# Antibody Fv substitutions against a winged helix-turn-helix domain

The target is a winged helix-turn-helix domain-containing protein from Eubacteriales.

Target sequence (residues cited without a prefix): GRKIDFTNKEYDLLVYLAEHQGRVISREELLDRVWGYEYVGDCRTVDIHVRRVRKKLDEDKNSSIIETVFGVGYKLV

Starting Fv (heavy chain H: and light chain L:, each numbered sequentially): VH: EVQLQQSGAEVVRSGASVKLSCTASGFTITDVAIHWVKQRPEKGLEWIGWIEGKSITLYVPKFQGKATMTADTSSNTAYLQLSSLTSEDTAVYYCNAFDIDEDTTKDYWGQGTLVTVSA VL: DIVMTQSQKFMSTSVGDRVSITCKASQNIRNNLAWYQQKPGQSPKLMIYSATSRFTGVPDRFTGSGSGTDFTLTISNMQSEDLADYFCQQYYSEPYTFGAGTKLELK

Every structure and effect described here is a computed prediction, and none rests on a binding measurement.

Mutant 1. With H:Asp31 to Trp (CDR-H1), H:Glu102 to Ile (CDR-H3) and L:Glu94 to Ala (CDR-L3), computed binding goes down sharply. In the baseline, the starting Fv, H:Asp31 pairs with Lys55, H:Glu102 hydrogen-bonds to Trp35, and L:Glu94 forms a salt bridge with Arg27. Stripping these carboxylates from a largely basic site is a plausible cause, but the mutant has no reliable pose and no substitution can be singled out.

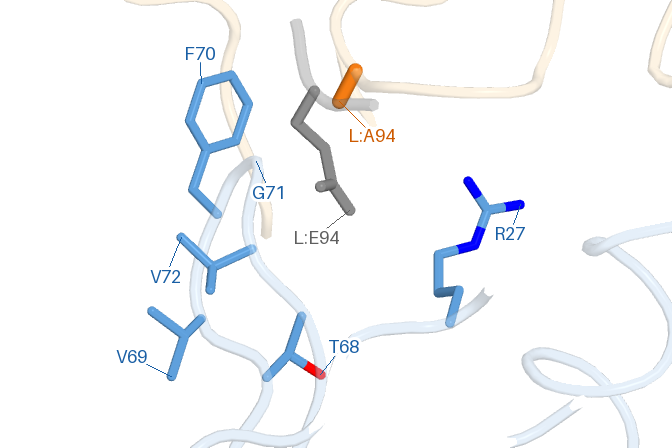
L:Glu94 to Ala near Arg27, Phe70 and Gly71, with the old side chain in gray, the new one in orange and target residues in blue. Dashes in these pictures mark polar contacts in a single prediction; a bond that most other predictions lack is treated as absent in the text.

Mutant 2. H:Ser55 to Ala, in CDR-H2, leaves computed binding about the same. A hydrogen bond to the backbone of Asn62 gives way to simple contact with that loop residue, so the hydroxyl appears dispensable. The baseline stands.

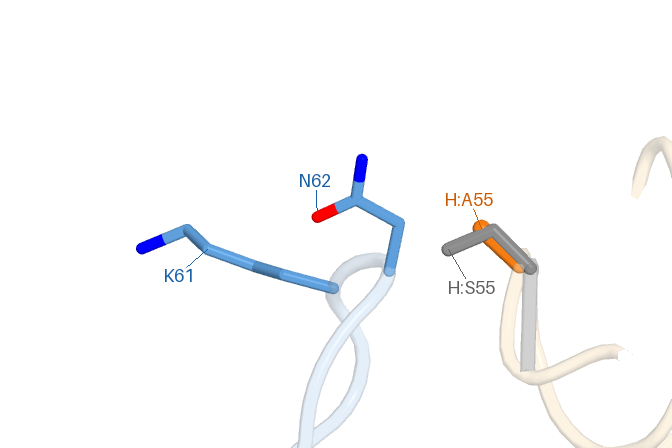
H:Ser55 to Ala beside Lys61 and Asn62.

Mutant 3. Combining H:Asp31 to Gln, H:Asp101 to Arg (CDR-H3) and L:Pro95 to Thr (CDR-L3) gives a far poorer predicted binder. The original residues meet Lys55, Arg52 and Phe70, respectively. An arginine in place of the acidic partner of Arg52 could be repelled, though the model cannot place this mutant with confidence and the other substitutions may share the blame.

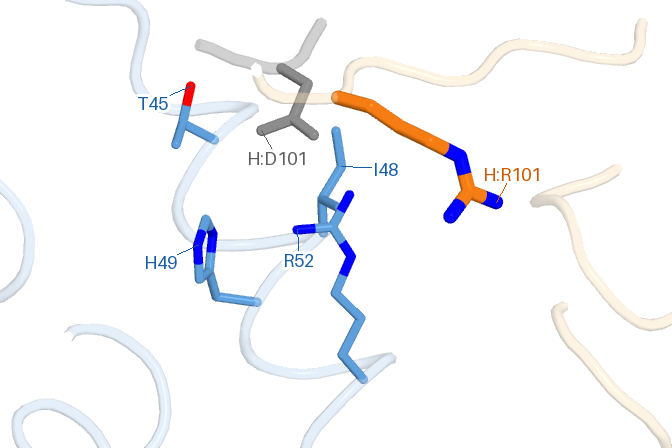
H:Asp101 to Arg, laid onto the baseline pose, near Thr45, Ile48, His49 and Arg52.

Mutant 4. L:Arg30 to Lys, in CDR-L1, makes no real difference to computed binding. Arginine bridges to both Glu28 and Asp32 on a target helix, whereas lysine keeps only Glu28. The Asp32 pairing seems to add little, and the baseline is unchanged.

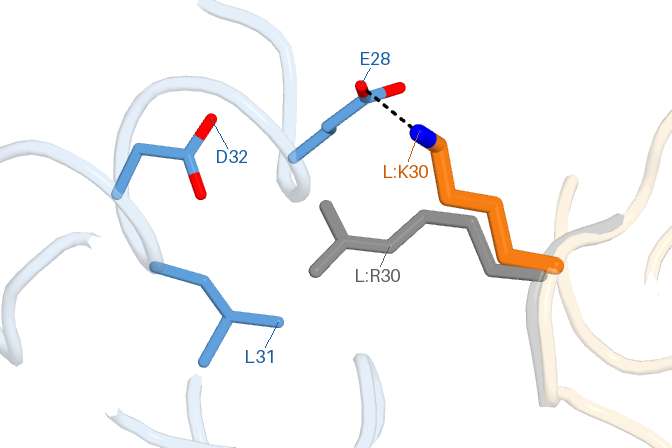
L:Arg30 to Lys next to Glu28, Leu31 and Asp32.

Mutant 5. After H:Val32 to Leu, in CDR-H1, computed binding holds level. Either side chain only grazes Arg51, so the extra carbon finds little to do. The backbone hydrogen bond from H:Ile100 to Thr45 disappears at no evident cost, and valine stays.

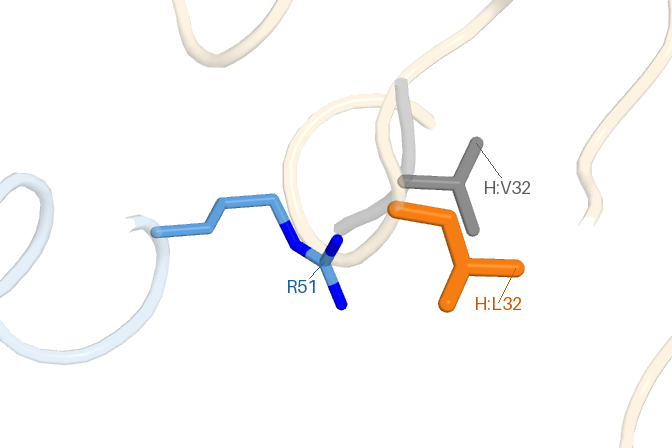
H:Val32 to Leu near Arg51.

Mutant 6. H:Lys54 to Arg (CDR-H2), L:Arg30 to Ser and L:Glu94 to Trp together yield a predicted binder on a par with the baseline, which is retained. Neither residue at H:54 holds a steady contact, and L:Ser30 lets go of Glu28 and Asp32. L:Trp94 gives up the salt bridge but spreads across Arg27, Thr68, Phe70, Gly71, Gly73 and Tyr74. That broad contact may offset the lost charge pairs.

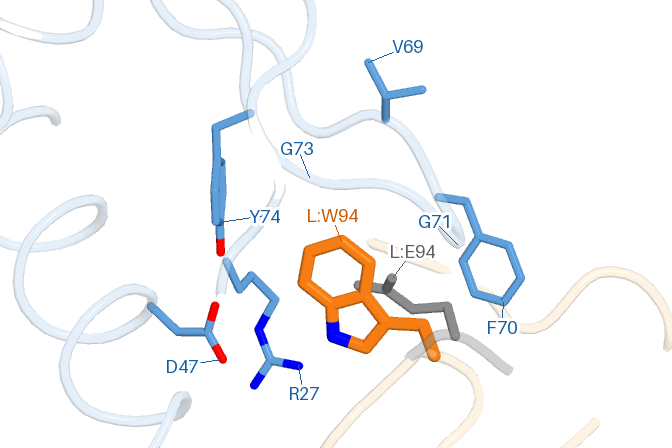
L:Glu94 to Trp among Arg27, Phe70, Gly71, Gly73 and Tyr74.

Mutant 7. Shortening H:Glu102 to Asp has little effect on computed binding. The carboxylate leaves Trp35 and Thr45 and hydrogen-bonds to Tyr39 instead, while H:Ile100 again loses its bond to Thr45. One polar partner apparently stands in for another. Glutamate remains in the baseline.

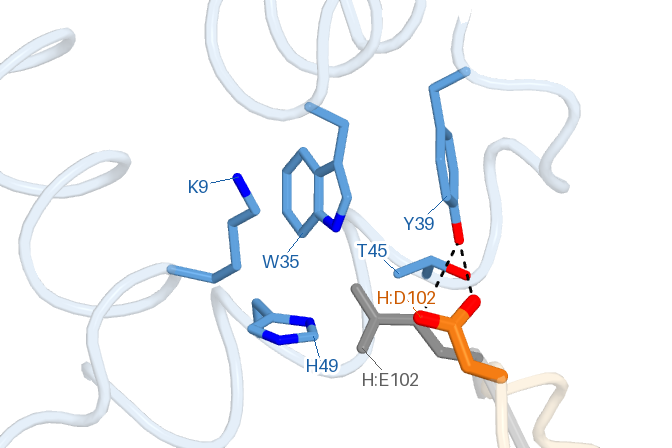
H:Glu102 to Asp with Trp35, Tyr39, Thr45 and His49.

Mutant 8. When H:Leu58 to Arg (CDR-H2) joins L:Asn32 to Ile (CDR-L1) and L:Glu94 to Tyr, computed binding goes down steeply. No dependable pose emerges. In the baseline, H:Leu58 rests against Thr68 and Phe70, a surface that probably suits a charge poorly, and L:Asn32 makes a hydrogen bond to the Cys43 backbone that isoleucine's side chain cannot. Since mutant 6 tolerates an aromatic at L:94, these other substitutions are the likelier causes, though neither is isolated.

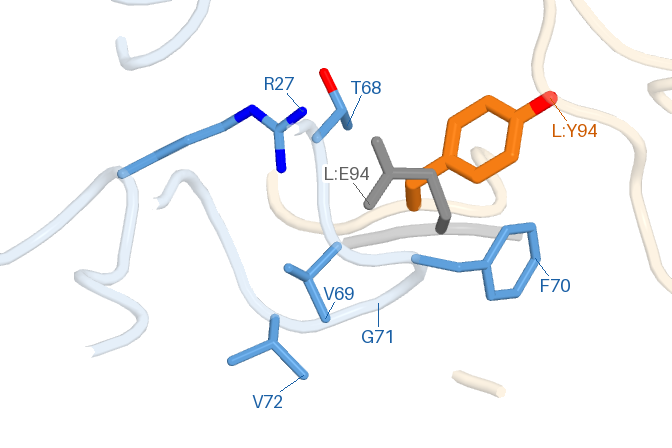
L:Glu94 to Tyr, laid onto the baseline pose, near Arg27, Phe70 and Gly71.

Mutant 9. L:Tyr91 to Gln, in CDR-L3, produces a better predicted binder. Tyrosine lies against Asp42 and Arg44 and hydrogen-bonds to Asp42, while glutamine keeps the Arg44 contact and adds a backbone hydrogen bond to it. Elsewhere, L:Ser50 settles against Asp42 and H:Glu102 gains a bond to His49, although L:Ser93 loses its bond to Gly71. A slimmer polar side chain may let the loops fit this charged patch more closely. L:Gln91 enters the baseline.

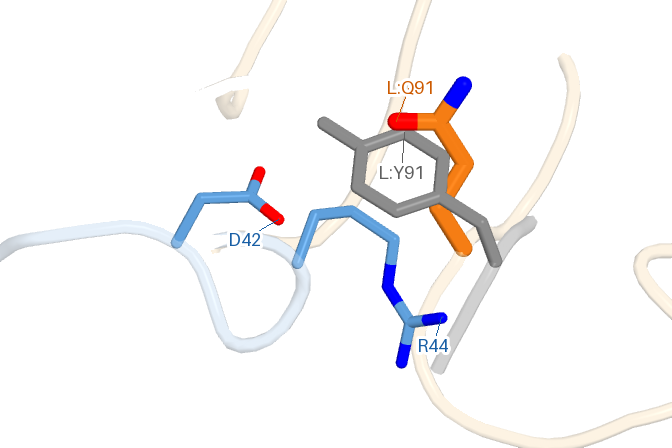
L:Tyr91 to Gln beside Asp42 and Arg44.

Mutant 10. With H:Ile100 to Gly, in CDR-H3, computed binding goes up. The isoleucine's contacts with Asp42 and Arg44 vanish, and glycine makes a backbone hydrogen bond to Arg52. The loop rearranges, so that H:Asp99 pairs with Arg52 and H:Phe98 takes over the Ile48 contact from H:Asp99 and H:Asp101. A branched hydrophobe was probably a poor match for charged neighbors, and removing it may allow this better sorting of partners. The substitution is carried forward.

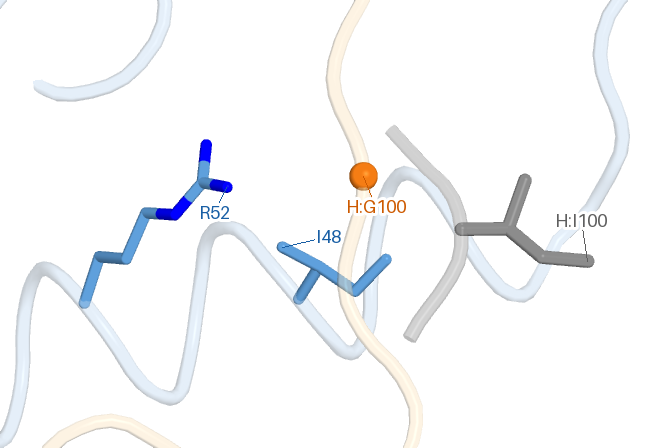
H:Ile100 to Gly near Ile48 and Arg52, with the old binder laid onto the new pose.

Mutant 11. H:Gly100 to Arg, together with L:Tyr92 to Lys and L:Ser93 to Thr in CDR-L3, makes a better predicted binder. H:Arg100 trades the backbone bond to Arg52 for one to Thr45 and forms a salt bridge with Asp42, despite lying against the like-charged Arg44. L:Lys92 turns a hydrogen bond with Glu28 into a salt bridge. L:Thr93 keeps serine's contact with Gly71 and adds hydrogen bonds to its backbone and to Arg27. H:Glu52 also gains a salt bridge with Arg51. Better charge matching is a reasonable explanation, but the credit belongs to the set, which passes whole into the baseline.

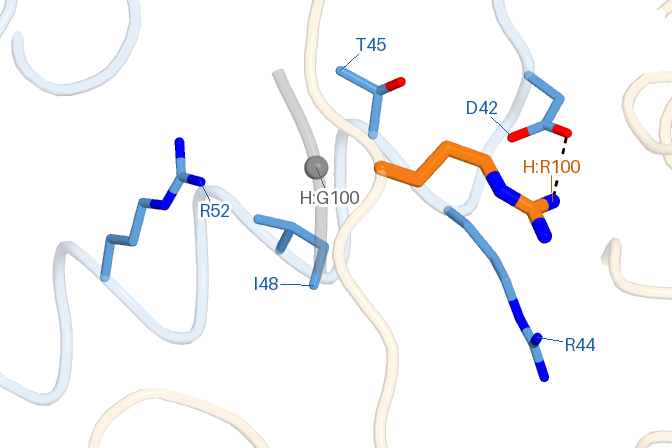
H:Gly100 to Arg with Asp42, Arg44, Thr45 and Arg52.

Mutant 12. L:Asn31 to Ile, in CDR-L1, sends computed binding down. Asparagine hydrogen-bonds to the backbone of Val40 and Gly41, whereas isoleucine merely leans on Asp42. The CDR-H2 contacts with Asn62 and Ser63 also lapse. The exposed backbone of the target loop seems to need a polar partner, so asparagine stays.

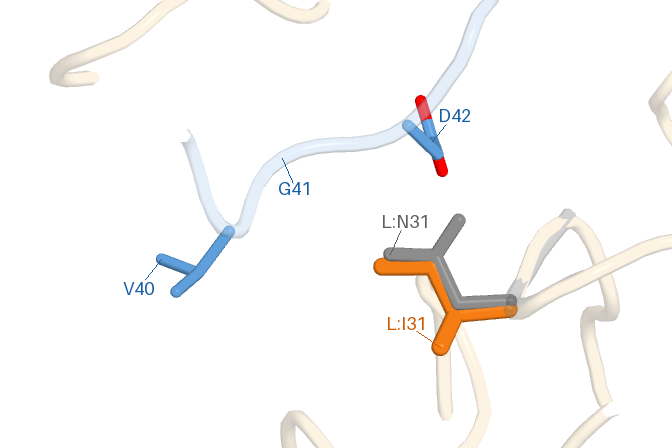
L:Asn31 to Ile against Val40, Gly41 and Asp42.

Mutant 13. H:Phe98 to Leu (CDR-H3), H:Glu102 to Asp and L:Tyr49 to Arg (framework) add up to a much poorer predicted binder. Leucine still touches Arg44 and Ile48, and either residue at L:49 only brushes Asp42. H:Asp102, however, finds no steady partner where glutamate engaged Trp35, Tyr39 and His49, and the bridge from H:Glu52 to Arg51 is lost. The same shortening is neutral in mutant 7, so either reach matters more on this baseline or the other substitutions drive the drop.

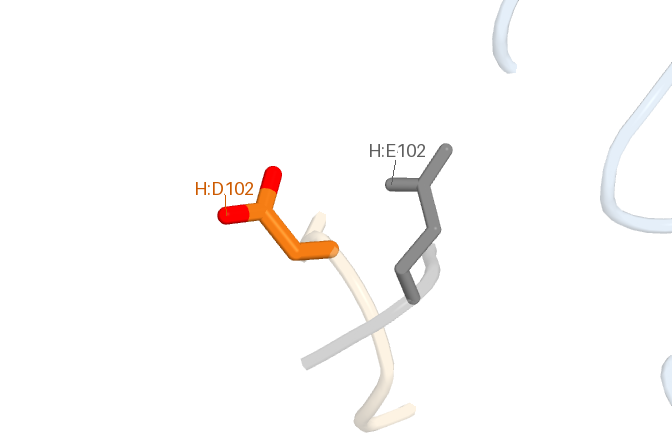
H:Glu102 to Asp, with the old binder laid onto the new pose and no target residue close enough to draw.

Mutant 14. Under H:Leu58 to Ser, L:Ser50 to Gly (CDR-L2) and L:Tyr96 to Asp (CDR-L3), computed binding goes down by a wide margin. H:Ser58 leaves Thr68 and scarcely reaches Phe70, and L:Gly50 keeps only a backbone bond to Asp42. L:Asp96 gains a salt bridge with Arg44 but forfeits tyrosine's hydrogen bonds to Arg27 and Asp47, while L:Thr93 loses its bonds to Arg27 and Gly71. The new charge pair apparently cannot repay these combined losses.

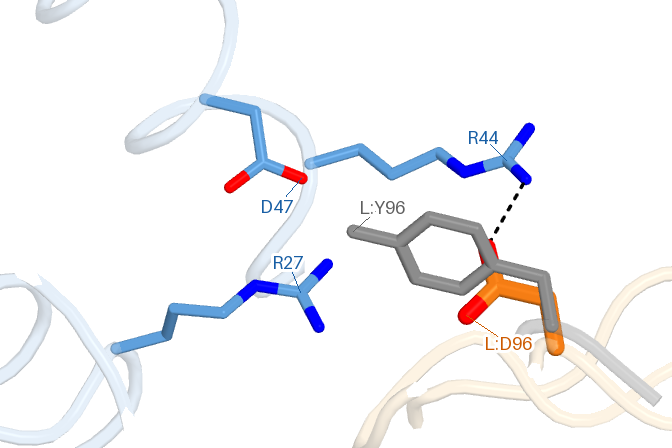
L:Tyr96 to Asp among Arg27, Arg44 and Asp47.

Mutant 15. L:Tyr49 to Leu gives a poorer predicted binder. Both residues are only marginally in contact with Asp42, so their own contacts do not explain the result. H:Arg100 shifts its bonding and H:Glu52 loses its bridge to Arg51, hinting that the tyrosine supports the pose indirectly. It is retained.

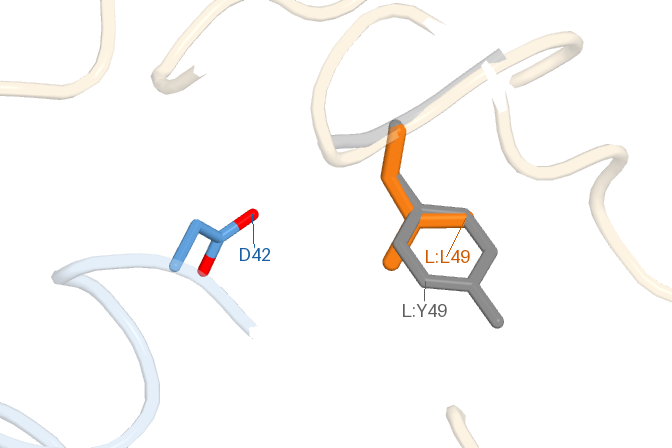
L:Tyr49 to Leu near Asp42.

Mutant 16. For H:Ser55 to Leu, computed binding is essentially unchanged. The hydrogen bond to Asn62 is replaced by contact with Lys61 and Asn62. As with alanine, this position seems indifferent to the loss of its hydroxyl, and the baseline keeps serine.

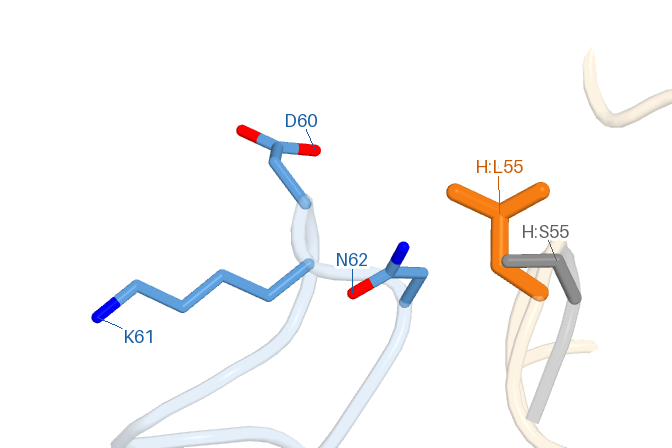
H:Ser55 to Leu alongside Asp60, Lys61 and Asn62.

The best design overall is mutant 11, a far better predicted binder than the starting Fv, with a confidently modelled interface. It differs from the start by H:Ile100 to Arg, L:Tyr91 to Gln, L:Tyr92 to Lys and L:Ser93 to Thr.

Final Fv: VH: EVQLQQSGAEVVRSGASVKLSCTASGFTITDVAIHWVKQRPEKGLEWIGWIEGKSITLYVPKFQGKATMTADTSSNTAYLQLSSLTSEDTAVYYCNAFDRDEDTTKDYWGQGTLVTVSA VL: DIVMTQSQKFMSTSVGDRVSITCKASQNIRNNLAWYQQKPGQSPKLMIYSATSRFTGVPDRFTGSGSGTDFTLTISNMQSEDLADYFCQQQKTEPYTFGAGTKLELK

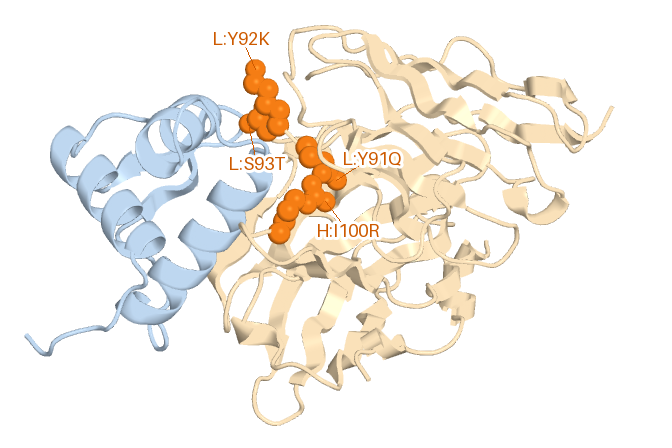
The final complex, with the target in pale blue, the binder in pale orange and side chains that differ from the start as orange spheres.

The predictions favor a binder that matches this target's charges patch by patch. In the final model, acidic H:Asp31, H:Glu52, H:Asp99 and H:Asp101 face the helical run of Arg51, Arg52, Arg54 and Lys55, and L:Glu94 meets Arg27. Basic H:Arg100 and L:Lys92 answer Asp42 and Glu28, though their benefit is seen only jointly with L:Thr93.

The stretch from Val40 to Arg44 is best served by compact polar side chains. Single substitutions support L:Asn31 and L:Gln91, and L:Asn32 and L:Ser50 fit the pattern. Hydrophobic contact belongs on Thr68 and Phe70, covered by H:Trp50, H:Leu58, H:Val60, H:Pro61 and L:Pro95, and on Ile48, covered by H:Phe98. The long reach of H:Glu102 and L:Tyr96 to their hydrogen-bond partners looks worth keeping, while H:32, H:55 and L:30 tolerate the changes tried.

The predictions argue against isoleucine at L:31 or H:100 and against leucine in place of L:Tyr49. On the weaker evidence of combined substitutions, they also discourage a polar residue at H:58, a positive charge at H:101, and removing several interface carboxylates at once.